Mutating a minibinder against a Clostridium nucleotidyltransferase

The target, a nucleotidyltransferase from Clostridium chromiireducens, or possibly one domain of it: MMDKRLSEKLNDFGKALLRLSEAIDESKDNSKSSTLKDGVIQRFEFCYEMCSKLIKYYLENEGIQEAKSPKSTFREGFKIGIIEDGEAWIDMLNDRNLTS

The starting minibinder, 79 residues long: MSEEERALEEAERRLERLYRRLERLEKEEGGSAEIKALLEFVELALEAIEYVGGDPEFTRALALLVSAVAAIYLLARRR

Predicted starting complex, target first:
Amino acid sequence: MMDKRLSEKLNDFGKALLRLSEAIDESKDNSKSSTLKDGVIQRFEFCYEMCSKLIKYYLENEGIQEAKSPKSTFREGFKIGIIEDGEAWIDMLNDRNLTS
Amino acid sequence: MSEEERALEEAERRLERLYRRLERLEKEEGGSAEIKALLEFVELALEAIEYVGGDPEFTRALALLVSAVAAIYLLARRR
Repeated sequence: MMDKRLSEKLNDFGKALLRLSEAIDESKDNSKSSTLKDGVIQRFEFCYEMCSKLIKYYLENEGIQEAKSPKSTFREGFKIGIIEDGEAWIDMLNDRNLTS
Repeated sequence: MSEEERALEEAERRLERLYRRLERLEKEEGGSAEIKALLEFVELALEAIEYVGGDPEFTRALALLVSAVAAIYLLARRR
């Protein structure tokens, strides 16, 4: 059975993803707008943030307290199998693709 | 094969495997609201990676985000 806080965080991620989808639809309607493409990137960054917080919350519920930083959060998530490619997550943090 | 094509194929395979697993669970468990939401997340991610096209980091990252959220849900249910 899933606790209410975890369910709330799943719902929060869903809202973030919906906003990303809306930004993509809007950008398709105005495909020349660099402002709308920047909006898509910002919504993706929010999805990334929500997912990171969700992973951290889950790890803490499993008794894993080593997730103190973004890097350790993703490494611990990889160890328990919720993240298939921990290096890709770390690369995203380092490569700033989320900010450009 | 180019890196952009490789990233897109990898992301699509990952999301398609996840979609099929969620469909099986929906049939077995009657389609909980969370499973239905996760199916929608996968569909949105597939649309997004097509739109971005040619950005391997965005493509991989979005597929991994949705996969991680789904994995957390699936692990939490099996508690």

The site is a mostly helical face of the target, with a greasy stretch including Phe13, Leu17, Phe44, Tyr48 and Trp89, and acidic residues such as Asp25, Glu84 and Asp95 around it. The binder meets it mainly with its second and third helices. Everything here is computational: both structures and verdicts come from prediction, with no assay behind them. Each step mutates the best binder so far, called the reference.

Q: In the model, do A61S, L65I and A68D together tighten or loosen the complex?

A: They loosen it. Binder Ser61 keeps alanine's contacts, while Ile65 trades target Cys51 for Phe13. Asp68 hydrogen-bonds to target Trp89 but puts a charge beside Ile83, where alanine only grazed nonpolar neighbours. Burying that charge may be costly, though no mutation is tested alone. The starting design remains the reference.

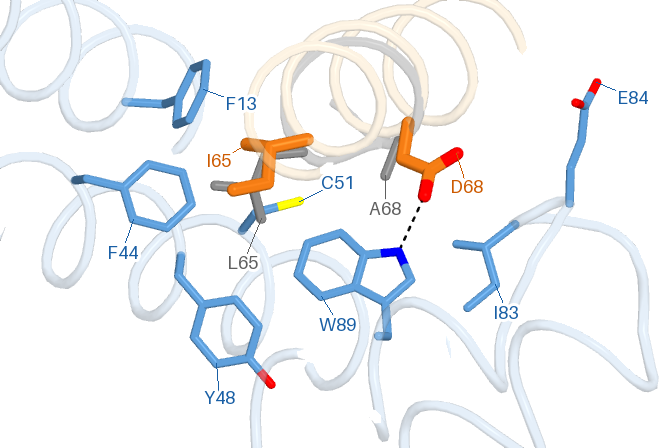
L65I and A68D near target Phe13, Phe44, Ile83 and Trp89, with old side chains gray, new ones orange and target residues blue. Throughout, dashed lines are the polar contacts of just the one model drawn; the text counts only contacts that most of the models share.

Q: Do F41L, L62Q and Y73I make the binder stick better?

A: No, predicted binding is far worse, and the reference stands. Binder Phe41 had covered target Phe13, Gly14 and Leu17; Leu62 had met Leu20 and Phe44; Tyr73 had met Met2 and Leu10. The variant has no reliable pose to inspect, but polar glutamine in a greasy spot is one suspect.

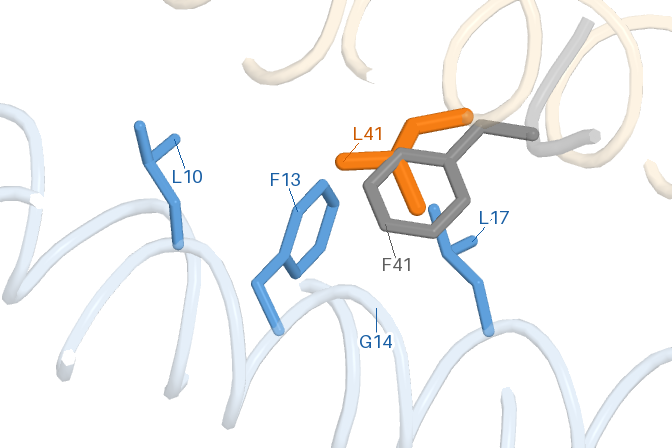
F41L beside target Leu10, Phe13, Gly14 and Leu17.

Q: Before we order F41Q, L44H, Y73F and R77F, do they hurt binding?

A: Yes, predicted binding suffers badly, so we keep the reference. Binder Phe41 and Leu44 both rested on target Leu17, and making both polar plausibly spoils that patch. With no trustworthy placement, we cannot separate this from the mutations near the target's first two residues.

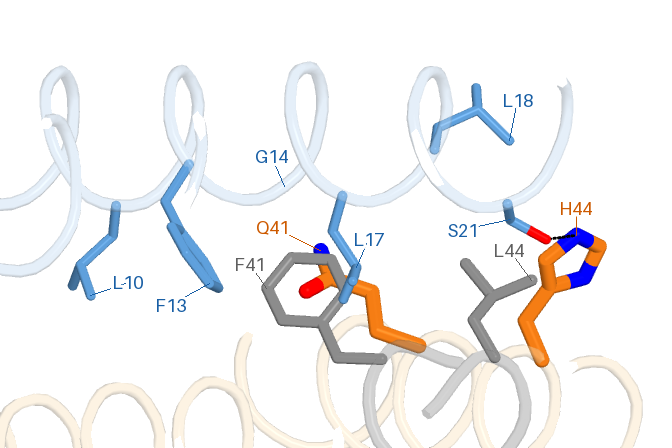
F41Q and L44H near target Phe13, Leu17, Leu18 and Ser21.

Q: Do E47K and L65M tighten or loosen the modelled complex?

A: They tighten it, and become part of the reference. Binder Met65 retains leucine's contacts with target Phe44, Cys47, Tyr48, Cys51 and Trp89, and adds Phe13. A flexible, unbranched chain may suit this aromatic pocket. Lys47 brushes target Ser21 and Asp25, offering a complementary charge where glutamate had no stable contact. Either could be responsible.

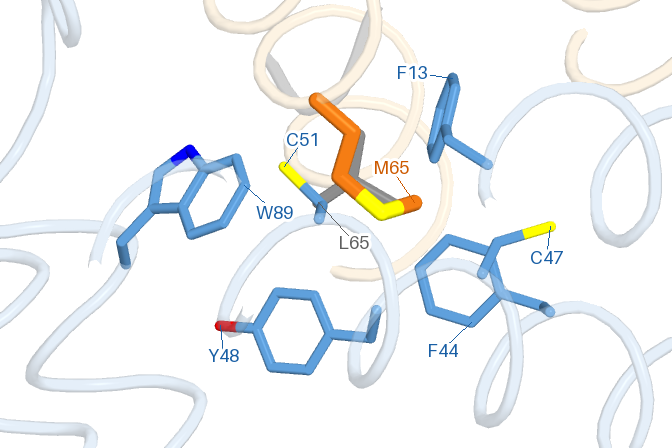
L65M among target Phe13, Phe44, Cys47, Tyr48, Cys51 and Trp89.

Q: Would R14K, L44D and I72Y improve the grip?

A: No, predicted binding falls sharply, no dependable pose emerges, and the reference stays. Binder Arg14 had paired with target Glu84, which lysine could in principle also do. Likelier problems are aspartate against target Leu17, and a bulky tyrosine where Ile72 fitted among target Leu6, Leu54, Ile55, Tyr58 and Ile82.

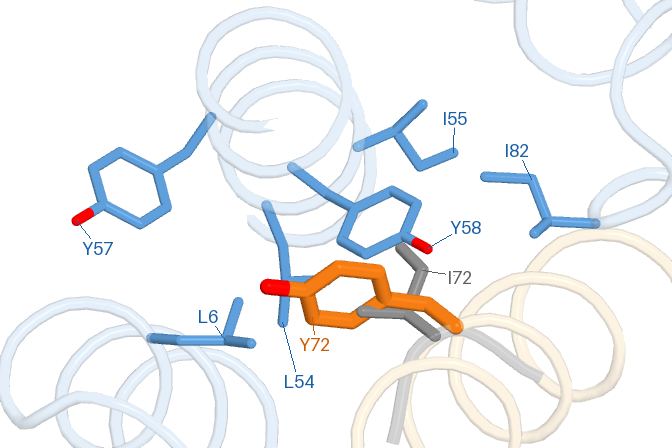
I72Y, with the variant laid onto the earlier pose, near target Leu6, Leu54, Ile55, Tyr58 and Ile82.

Q: Is there any harm in F58R with A68T?

A: No, the pair is predicted to help, and we carry it forward. Binder Arg58 keeps phenylalanine's contact with target Phe44 and adds Ile41, presumably using its hydrocarbon stem. Thr68 settles against target Ile55, Ile82 and Ile83, which alanine only skimmed. A small, uncharged addition seems to fill this space well.

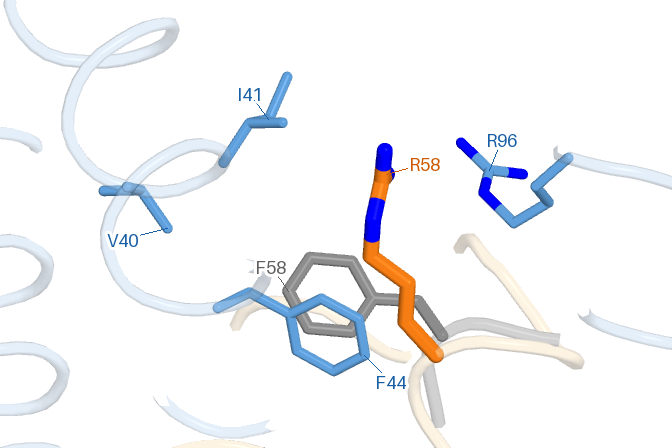
F58R near target Val40, Ile41, Phe44 and Arg96.

Q: What do V52F and A61L do to the modelled complex?

A: They tighten it, giving a new reference. Binder Val52 had no lasting contact, whereas phenylalanine reaches target Leu20, Val40 and Phe44. Leu61 extends alanine's contacts with target Phe44 and Met92 to Tyr48 and Trp89. Both appear to fill spare room around Phe44.

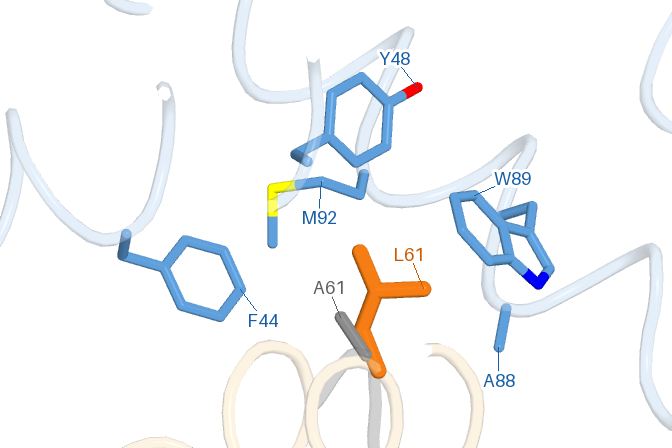
A61L among target Phe44, Tyr48, Ala88, Trp89 and Met92.

Q: Does the binder hold on better with E57K, V66H, A76W and R77I?

A: No, predicted binding is much worse, and we discard them. Binder Glu57 sat near target Asp91 and Asp95, so lysine might seem attractive. But the binder adopts a different pose, with Lys57 pairing with target Asp38 and His66 meeting Trp89, where valine met Phe13. Binder positions 76 and 77 lose their backbone hydrogen bonds to target Met1. A new salt bridge says little when the whole arrangement moves.

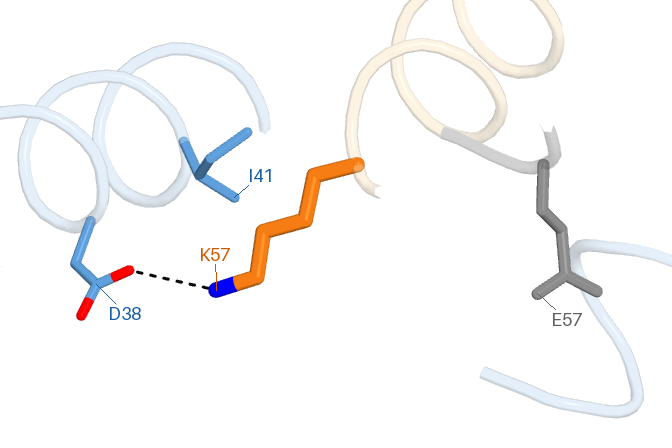
E57K, with the old binder laid onto the new pose, near target Asp38 and Ile41.

Q: Would ordering E34S and A48M cost us any binding?

A: No, the prediction is essentially neutral, and the reference is unchanged. Binder position 34 just grazes target Met2 either way. Met48 lies against target Leu17, Leu20, Ser21 and Ile24, well beyond alanine's reach, but binder Phe52 exchanges Leu20 for Ile24, and Val66 leaves target Phe13. Gains and losses may cancel.

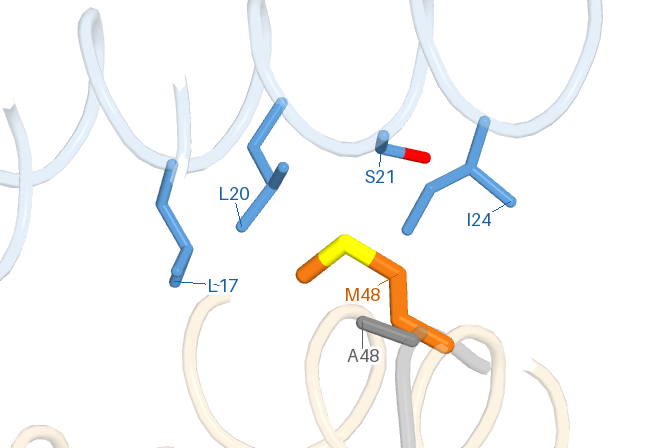
A48M beside target Leu17, Leu20, Ser21 and Ile24.

Q: Is the modelled complex tighter or looser with R14N, E57A, L64H and V69W?

A: Neither; it is about the same, so the reference holds. Binder Asn14 gives up the salt bridge to target Glu84, Ala57 sheds both a repulsion and a hydrogen bond, and His64 meets target Trp89 instead of Asp85. Trp69 adds target Gly14 and a hydrogen bond to Leu10's backbone, but binder Phe41 and Leu44 lose contacts. This looks like another trade.

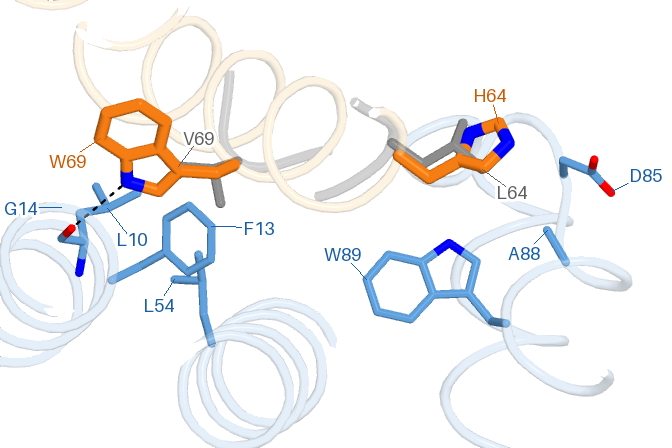
V69W and L64H near target Leu10, Phe13, Leu54, Asp85 and Trp89.

Q: Do L62Y and T68W make the binder stick better?

A: No, predicted binding is far worse, and neither is kept. Binder Tyr62 adds target Leu17 and Leu20 to Phe44, but the pose shifts. Trp68 loses threonine's packing and backbone hydrogen bond with target Ile82, reaching Thr73 and Trp89 instead. The larger rings probably crowd the interface.

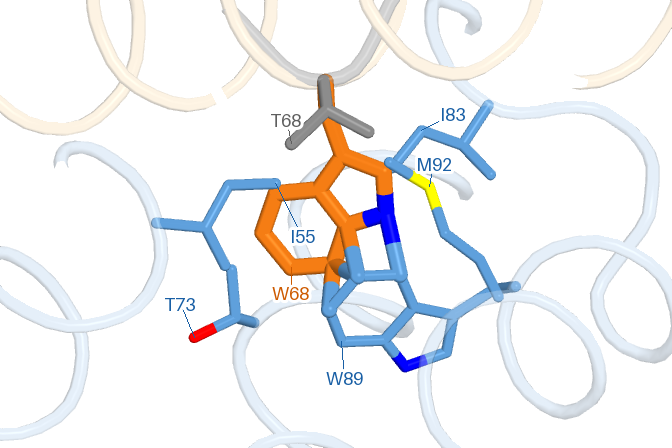
T68W, with the old binder laid onto the new pose, near target Ile55, Thr73 and Trp89.

Q: Do F41V, A48K, L62M and R77I damage binding?

A: No, predicted binding hardly moves, and we stay with the reference. Binder Val41 retains only target Leu17, Met62 touches its surroundings lightly, and Ile77 loses the backbone bond to target Met1. Lys48 gains a salt bridge to target Asp25, which may compensate. Evidently position 41 need not be aromatic in this combination.

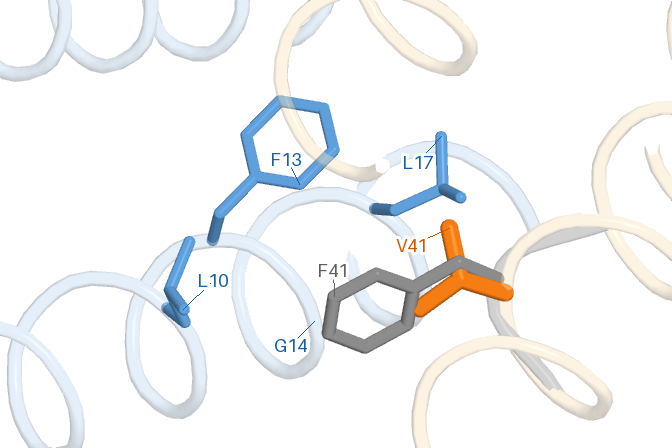
F41V near target Leu10, Phe13, Gly14 and Leu17.

Q: Do F41M and Y51N tighten or loosen the complex?

A: Neither, by prediction, and they are not adopted. Binder Met41 keeps most of phenylalanine's patch, missing target Leu10. Asn51 keeps target Ile24 but drops tyrosine's contacts with Ser27, Lys28 and Val40. The contacts do not explain why this costs so little.

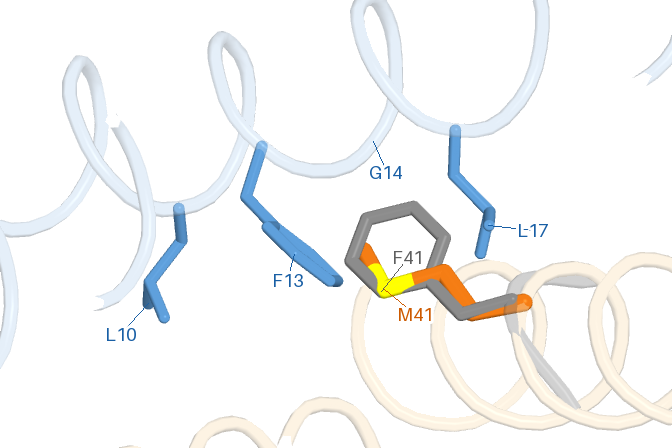
F41M beside target Leu10, Phe13, Gly14 and Leu17.

Q: Does binding improve with A71G and R77V?

A: No, predicted binding stays roughly where it was, as does the reference. Binder Gly71 loses alanine's contact with target Ile82, and Val77 only brushes target Met1, where arginine made a backbone hydrogen bond. These contacts may be minor, or offset by binder Leu64 gaining target Glu84 and Trp89.

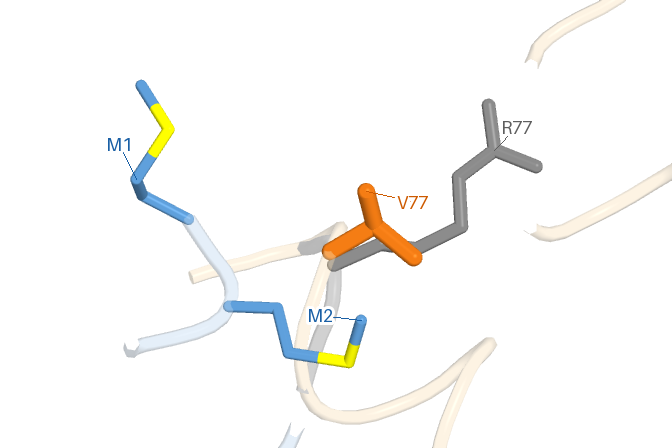
R77V near target Met1 and Met2.

Q: Before G31S, L64D and L75A go on the order sheet, do they hurt?

A: No, they are predicted to help, and all join the reference. Binder Leu64 had leaned on target Asp85. Aspartate instead hydrogen-bonds to Trp89 and the backbone of Glu84 and Asp85, so it can suit an acidic loop by using the main chain. This is the likeliest source of the gain, since binder position 31 makes no regular contact and position 75 very little.

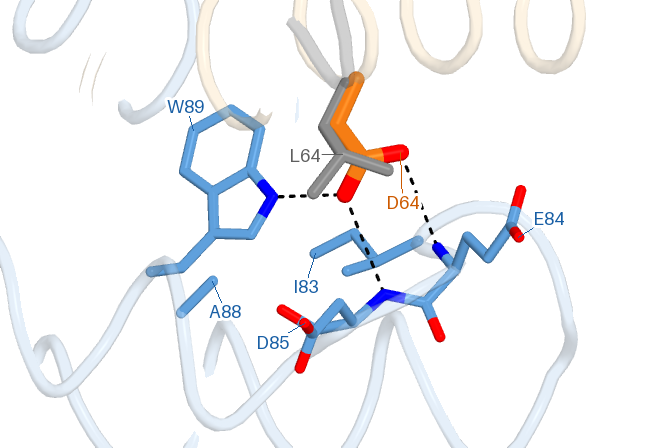
L64D beside target Glu84, Asp85 and Trp89.

Q: In the model, which way do L62M, S67K, V69A and R77M move the complex?

A: They tighten it, and are carried forward. Binder Lys67 forms a salt bridge with target Glu84, where serine had no steady partner. Met62 adds target Leu17 to Phe44, while Ala69 keeps Phe13 but releases Leu10 and Leu54. Met77, like arginine, only skims target Met1. The salt bridge is a plausible contributor, though it is not isolated.

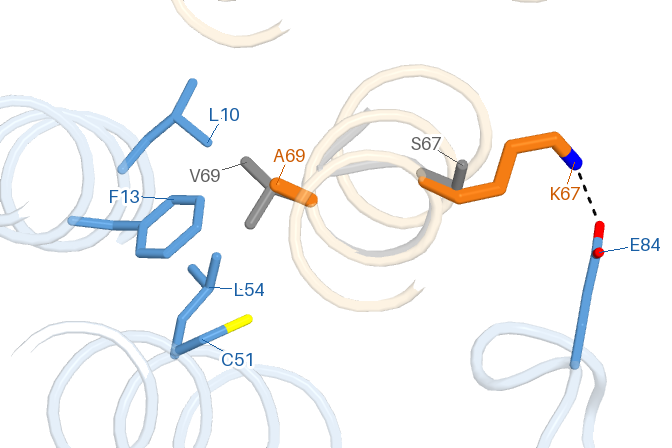
V69A and S67K near target Leu10, Phe13, Leu54 and Glu84.

That variant is the best overall, predicted to bind far better than the start, with a confidently modelled interface: MSEEERALEEAERRLERLYRRLERLEKEEGSSAEIKALLEFVELALKAIEYFGGDPERTRLMADMVKTAAAIYLAAMRR

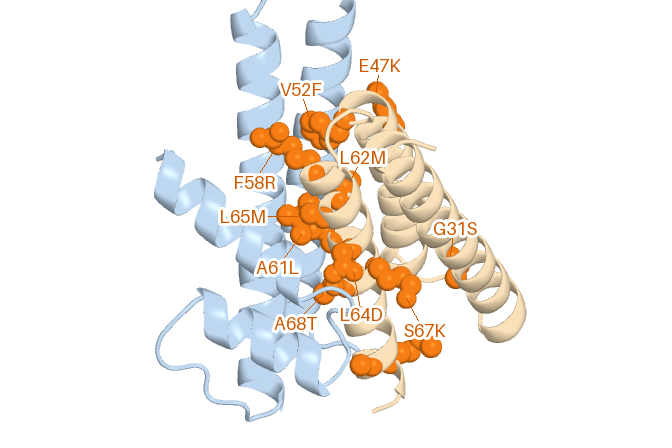
The whole final complex, with the target pale blue, the binder pale orange and side chains that differ from the start as orange spheres.

So what does this target want? The predictions favor a nonpolar core: binder Met65, Leu61, Met62 and Phe52 around target Phe44 and its neighbours, Ile72 in the pocket by target Leu54 and Ile55, and hydrophobic side chains at binder positions 41 and 44 over target Leu17. Small, uncharged Thr68 suits target Ile82. Around the edge, they favor binder Lys47 facing target Asp25, Lys67 facing Glu84, Asp64 bonding to Trp89 and the nearby loop backbone, and Arg58 lying along Ile41.

The predictions disfavor combinations with polar residues at binder positions 44 or 62, aspartate at 68, or large rings at 62, 68, 72 or 76. Because mutations always come in groups here, each preference is an inference, and whether any of these designs really binds is unknown.